The binder covers a surface of 8-oxo-dGTP diphosphatase, from Gammaproteobacteria, where a strand offers its backbone for pairing beside a helix bearing both acidic and basic side chains. All structures and binding effects described here are computed, not measured.

Target sequence: MKQRLQVAVAIIFNAEQQVLIARRHAHQHQGDRWEFPGGKREANETRFQALQREIEEEVGLLVHQAEPMMQIVHDYAELEVELDVWIVSEFSGEAIGKEGQALEWCALADLDNKEFPAANIEIIERLTSLYAI

Starting minibinder: MDLELLLKIVIRYDGEKRIIEVFDLDEEEYYVVLERFERNGEKFRAEFTIKKSEIFKFLKVKFKRAKGFKDYEIEIEPLAEEFEDVKDLLKNR

Here is the predicted structure of the unmutated complex.
Amino acid sequence: MKQRLQVAVAIIFNAEQQVLIARRHAHQHQGDRWEFPGGKREANETRFQALQREIEEEVGLLVHQAEPMMQIVHDYAELEVELDVWIVSEFSGEAIGKEGQALEWCALADLDNKEFPAANIEIIERLTSLYAI
Amino acid sequence: MDLELLLKIVIRYDGEKRIIEVFDLDEEEYYVVLERFERNGEKFRAEFTIKKSEIFKFLKVKFKRAKGFKDYEIEIEPLAEEFEDVKDLLKNR
Repeated sequence: MKQRLQVAVAIIFNAEQQVLIARRHAHQHQGDRWEFPGGKREANETRFQALQREIEEEVGLLVHQAEPMMQIVHDYAELEVELDVWIVSEFSGEAIGKEGQALEWCALADLDNKEFPAANIEIIERLTSLYAI
Repeated sequence: MDLELLLKIVIRYDGEKRIIEVFDLDEEEYYVVLERFERNGEKFRAEFTIKKSEIFKFLKVKFKRAKGFKDYEIEIEPLAEEFEDVKDLLKNR
């Protein structure tokens, strides 16, 4: 019986059309990569509730509206990790790394200069398709 | 109702294999895209809807990425008339 972990992931643009990214603290040098903000969905939450809670907890933003963008499943031998990726269309507050992580507002064209996990590279490719100039 | 497969693409580069399948979601506005791929030895699948007007831009991005490798291969199986010319995206390299 394969366990399934659901992870809400947010794509958040500022007024300059830059996307919010975060960098994990490197505890043993595996965490120098950038990622899009998000976290594990809990059993008592809808998908949208999980997105709202994780974004407020992690970066201090209040998500008011979001639309589904894509789902990505990473298939491990004993676990499936599903990234449930949303484009946030309305939010309030100012982003701050509430868990001590570094935050950056990054232009889409500059994302290629950052190291991301494999699943997040797929998200970047989809964003390039959606928002190419 | 089962979705109709309209296009299948197999992309190979740098030892990676990616399968892209495009399905008709509704006749006027949207496709569904399914992808299966490996990256760094790990297996993934992805699913999203896309406006029909945006599908060729999406495919162009995928082809551009593959063309960054010397040993790429792209196999295209158009199953619907609207995709008969998708191979033309390769000519603009």

The binder's fourth strand pairs with target Gln71, Val73 and Asp75, while its first helix meets the target helix around Glu122, Glu125 and Ser129. Each candidate is made from, and compared with, the best design so far, called the reference.

## Positions 48 and 57

Q: Binder Phe48, on the fourth strand, rests against target Met70 and Arg126, and Lys57, on the first helix, hydrogen-bonds to the backbone of target Ser129. What follows from Phe48 to Gln with Lys57 to Arg?

A: Predicted binding is improved, and both edits enter the reference. Gln48 stays against Met70 and hydrogen-bonds to Arg126, while Arg57 also reaches target Leu130 and Ala132. Arg126 gains contact with binder Phe58 but loses its bond to binder Thr49. The new polar contacts may help, though this candidate cannot apportion the credit.

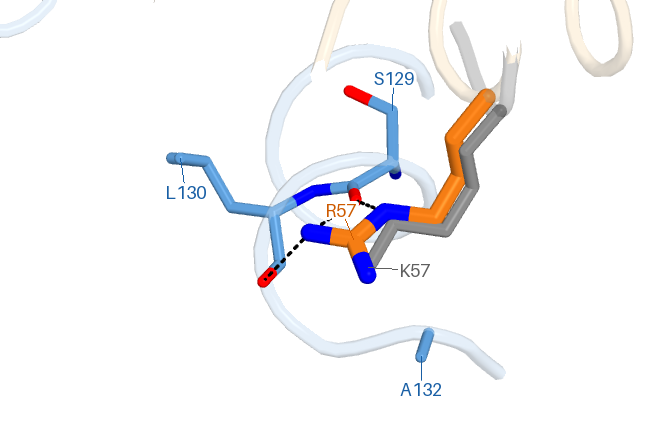
Lys57 to Arg beside target Ser129, Leu130 and Ala132, with the old side chain gray, the new orange and target residues blue. The close-ups each come from a single predicted structure, whose polar contacts are dashed; the text goes by what most predictions agree on, which may be fewer bonds.

## Position 42

Q: Binder Glu42, on the fourth strand, touches and hydrogen-bonds to target His74. How does Glu42 to Lys fare?

A: It ranks worse. Lysine still touches His74 but loses the hydrogen bond, suggesting that this histidine prefers an acceptor as its partner.

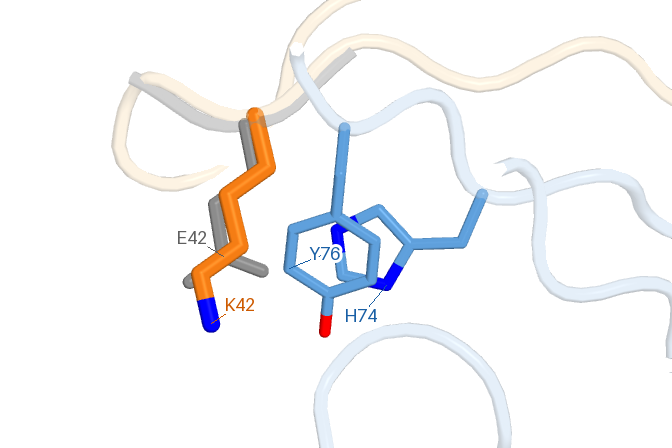
Glu42 to Lys beside target His74 and Tyr76.

## Position 54

Q: Binder Glu54, on the first helix, only grazes target Arg126 and Leu130. What does Glu54 to Tyr do?

A: Predicted binding is reduced. Tyrosine merely brushes Leu130, so the edit probably surrenders attraction to the positive Arg126 for little packing in return.

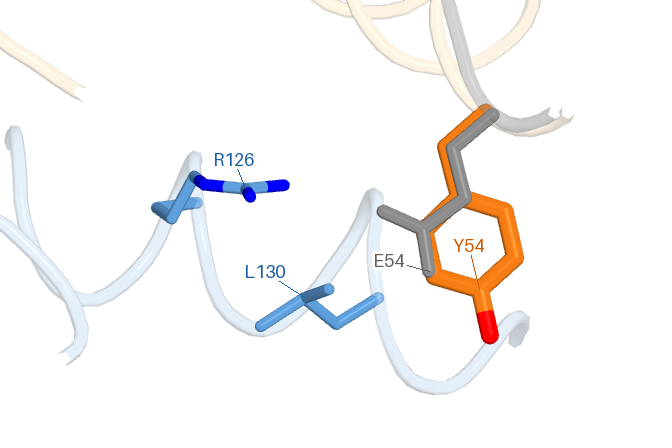
Glu54 to Tyr near target Arg126 and Leu130.

## Position 62

Q: From the first helix, binder Lys62 forms salt bridges with target Glu122 and Glu125. What happens with Lys62 to Arg?

A: The candidate is a poorer predicted binder. Both bridges fade to marginal contact. Since the charge is preserved, arginine's longer, broader shape is the likely problem.

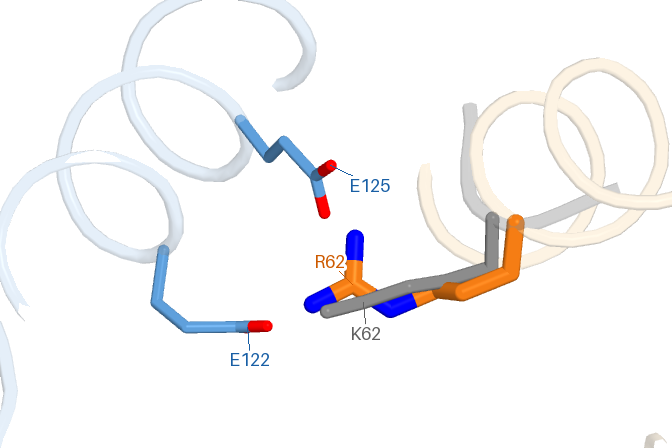
Lys62 to Arg with target Glu122 and Glu125.

## Positions 47 and 48

Q: Binder Glu47 pairs its backbone with target Gln71, and Gln48 engages target Met70 and Arg126. How do Glu47 to Asn and Gln48 to Ser perform together?

A: The pair is inferior by the score. Asn47 keeps the backbone pairing, but Ser48 scarcely reaches either partner. Serine may be too short, although a cost from Asn47 cannot be excluded.

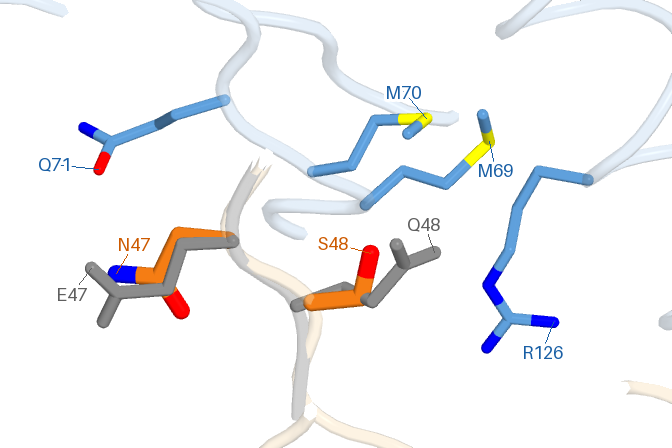
Gln48 to Ser and Glu47 to Asn with target Met69, Met70, Gln71 and Arg126.

## Position 48

Q: Binder Gln48 lies against target Met70 and hydrogen-bonds to Arg126. What if Gln48 to Phe restores the original residue while Arg57 stays?

A: The reversal ranks worse. Phenylalanine touches both partners without the hydrogen bond, and Arg126 regains binder Thr49 but loses binder Phe58. This isolates a benefit from glutamine, perhaps through how it positions Arg126.

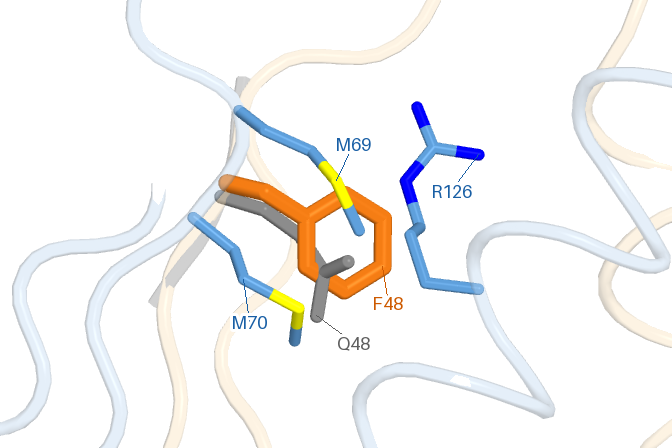
Gln48 to Phe beside target Met69, Met70 and Arg126.

## Position 58

Q: Binder Phe58, on the first helix, leans against target Arg126. What comes of Phe58 to Glu?

A: The edit is predicted to be damaging. Glu58 forms a salt bridge with Arg126 and a hydrogen bond to target Ser129, but binder Lys62 loses its bridge to target Glu122. The new bonds apparently fail to repay that loss and the missing nonpolar surface.

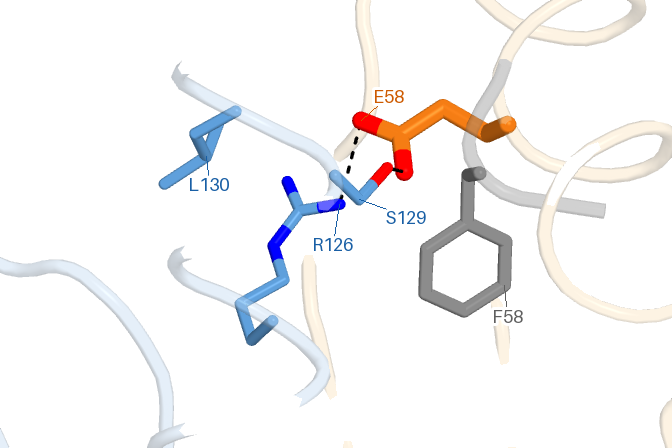
Phe58 to Glu with target Arg126, Ser129 and Leu130.

## Positions 44 and 62

Q: Binder Phe44, on the fourth strand, nestles against target His74, Ala118 and Ala119, while Lys62 bridges target Glu122 and Glu125. What about Phe44 to Tyr with Lys62 to Asp?

A: Predicted binding is reduced. Tyr44 loses Ala118, and Asp62 pairs with target Arg126 instead of the glutamates, as neighboring contacts shift. Placing an acid near two acids is plausibly costly, but either edit could contribute.

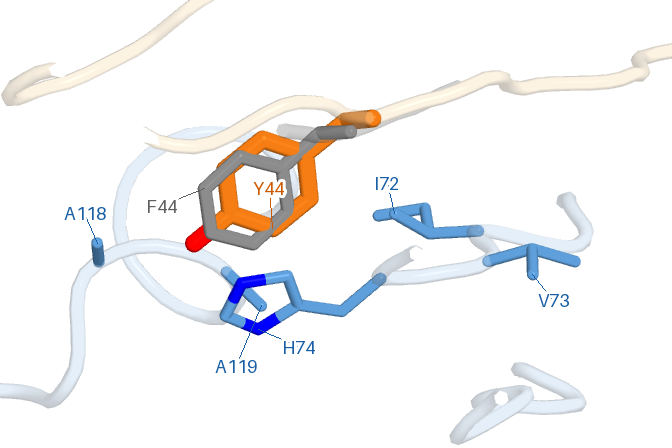
Phe44 to Tyr among target Ile72, Val73, His74, Ala118 and Ala119.

## Positions 44 and 48

Q: Binder Phe44 contacts target His74, Ala118 and Ala119, and Gln48 contacts target Met70 and Arg126. Where does Phe44 to Ser with Gln48 to Tyr rank?

A: It ranks far worse, and the binder cannot be placed reliably. Lost hydrophobic bulk at 44 or crowding at 48 could be responsible, but there are no dependable contacts to decide.

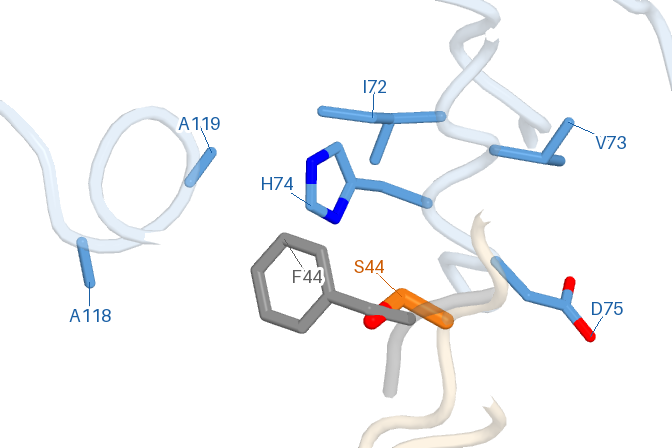
Phe44 to Ser with target residues including His74, Ala118 and Ala119.

## Position 58 again

Q: The ring of binder Phe58 lies against target Arg126. How does Phe58 to Ile compare?

A: It gives a far poorer predicted binder. Ile58 touches target Ser129 instead, and binder Lys62 again loses target Glu122. Branching close to the backbone may suit this helix site badly, though the contacts hardly explain so large a drop.

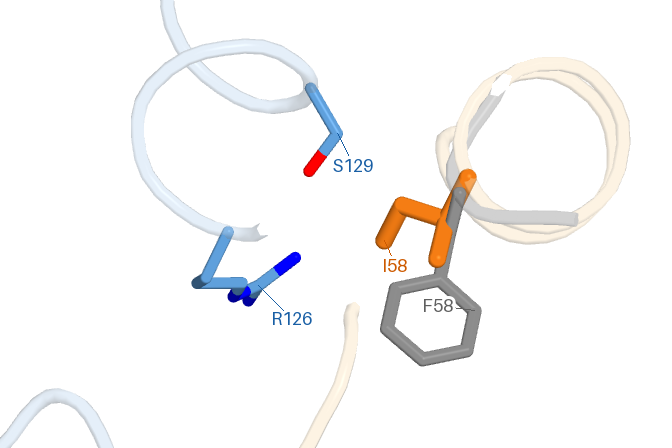
Phe58 to Ile beside target Arg126 and Ser129.

## Position 46

Q: Binder Ala46, on the fourth strand, makes only faint contact with target Met70, Gln71 and Ile72. What does Ala46 to Tyr bring?

A: Predicted binding is greatly reduced, and no trustworthy arrangement of the complex emerges. There is probably too little room for a ring where the strands pair.

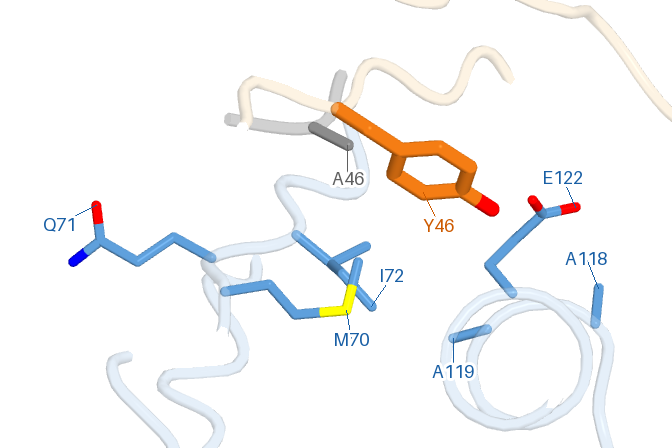
Ala46 to Tyr with target residues including Met70, Gln71, Ile72 and Glu122.

## Position 39

Q: Binder Arg39, in a loop, touches target Ala118 and Ile121 and forms a salt bridge with Glu122. What results from Arg39 to Pro?

A: The candidate is superior by the score and becomes the reference. Pro39 has no lasting target contact, but binder Leu34 now touches Glu122, Arg36 bridges to it, and Arg18 adds a bridge to target Glu125. Binder Glu35 no longer sits near the like-charged Glu122, and binder Phe37 also leaves it. Proline may reshape the loop so that other residues meet the target more favorably.

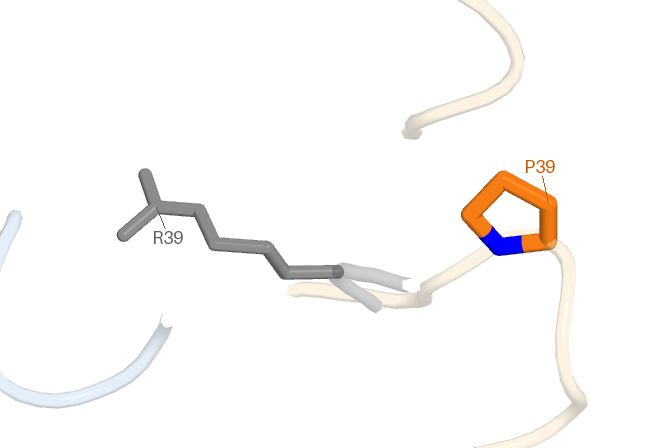
Arg39 to Pro, with the old binder laid onto the new pose and no target residue near enough to draw.

## Position 44

Q: Binder Phe44 now contacts target Ile72, His74, Ala118, Ala119 and Glu122. How does Phe44 to Ile turn out?

A: The edit is predicted to be advantageous and joins the reference. Ile44 keeps His74 and both alanines, while binder Ala46 gains contact with Glu122. A more compact hydrophobic residue may let the strand settle closer.

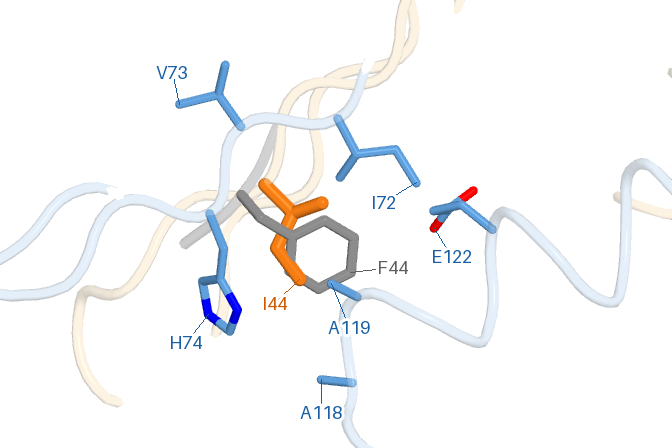
Phe44 to Ile with target residues including His74, Ala118, Ala119 and Glu122.

## Position 18

Q: From the second strand, binder Arg18 forms salt bridges with target Glu122 and Glu125. What is the effect of Arg18 to Lys?

A: Predicted binding is essentially unchanged, and the reference keeps arginine. Lysine bridges only to Glu122, suggesting that the Glu125 bridge is dispensable here.

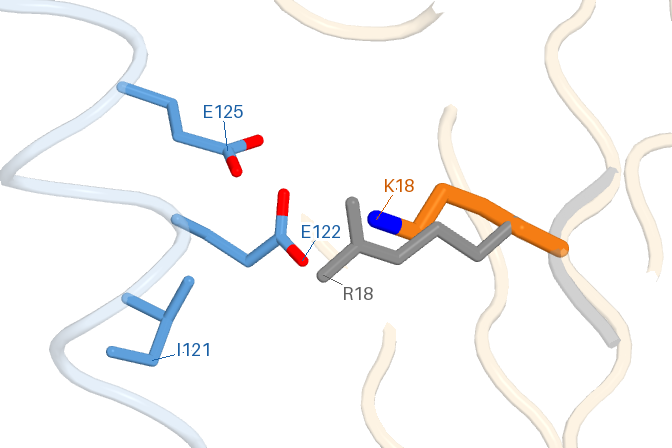
Arg18 to Lys near target Ile121, Glu122 and Glu125.

## Position 54 again

Q: Binder Glu54 now forms a salt bridge with target Arg126, hydrogen-bonds to Ser129 and touches Leu130. Where does Glu54 to Lys lead?

A: The candidate ranks worse. Only a glancing contact with Leu130 survives at this position. As with tyrosine, the likely cost is losing a negative charge beside Arg126.

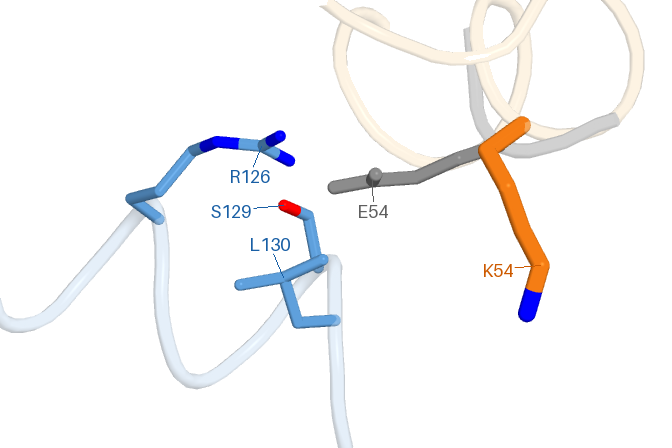
Glu54 to Lys with target Arg126, Ser129 and Leu130.

## Position 58 revisited

Q: Binder Phe58 now rests against target Arg126 and Ser129. What does Phe58 to Leu change?

A: The edit is predicted to be tolerated, ranking about level, and Phe58 stays. Leu58 touches Ser129 and bonds to it through the backbone, while binder Gln48 regains a hydrogen bond to Arg126 that had lapsed. Unlike glutamate and isoleucine, leucine preserves binder Lys62's bridge to target Glu122. That may explain the difference, although the reference has also changed.

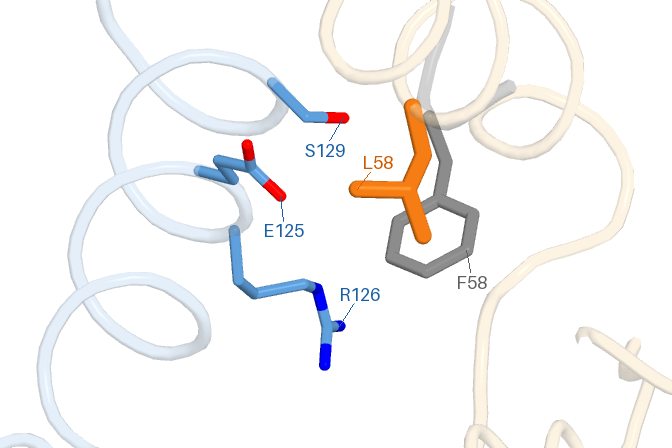
Phe58 to Leu beside target Glu125, Arg126 and Ser129.

## Position 49

Q: Binder Thr49, on the fourth strand, hydrogen-bonds through its backbone to target Arg126. How does Thr49 to Pro rank?

A: It ranks about the same, so the reference stands. The bond persists, presumably because it uses the backbone carbonyl, which proline retains.

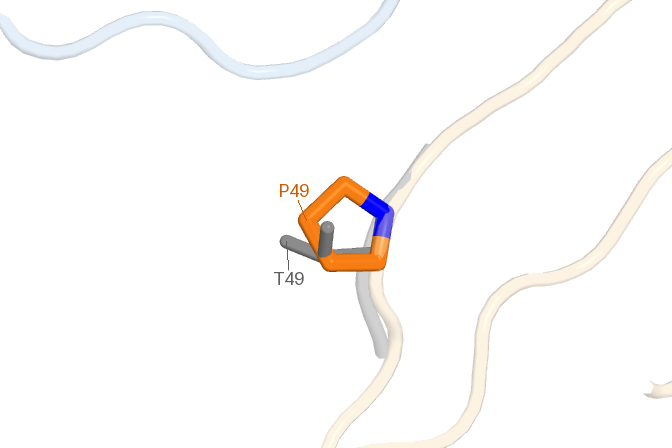
Thr49 to Pro, with no target residue near enough to draw.

## What this target wants

The best design carries Arg39 to Pro, Phe44 to Ile, Phe48 to Gln and Lys57 to Arg. It ranks far better than the start, with a confidently predicted interface.

Final sequence: MDLELLLKIVIRYDGEKRIIEVFDLDEEEYYVVLERFEPNGEKIRAEQTIKKSEIFRFLKVKFKRAKGFKDYEIEIEPLAEEFEDVKDLLKNR

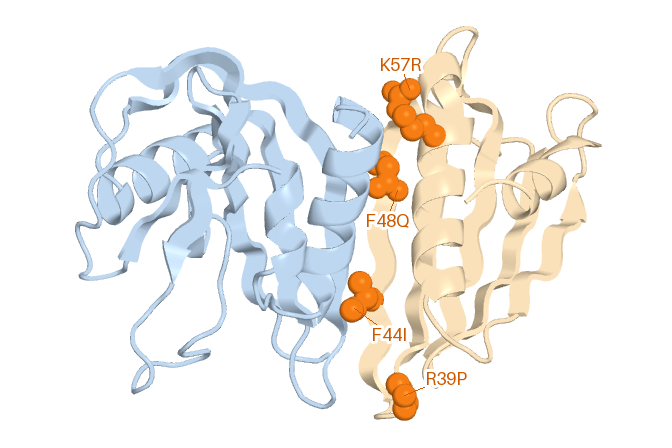
The final complex, with the target pale blue, the binder pale orange and side chains that differ from the start as orange spheres.

The predictions favor a binder strand whose residues 43, 45 and 47 pair with the backbone of target Asp75, Val73 and Gln71. Along it, they prefer a hydrogen-bond acceptor at 42, a compact hydrophobic isoleucine at 44, a small residue at 46, and glutamine at 48 beside target Met70. Proline in the preceding loop, at 39, appears to help indirectly.

Against the target helix, they favor complementary charges: binder Lys62, Arg36, Arg65 and a basic residue at 18 around target Glu122 and Glu125, and binder Glu54 opposite target Arg126. Phenylalanine or leucine suits position 58. Binder Arg57 and Val61 add contact around target Ser129, though neither is tested alone.

The predictions disfavor a bulky ring at 46, charge reversal at 42 or 54, glutamate or isoleucine at 58, and even the conservative arginine at 62.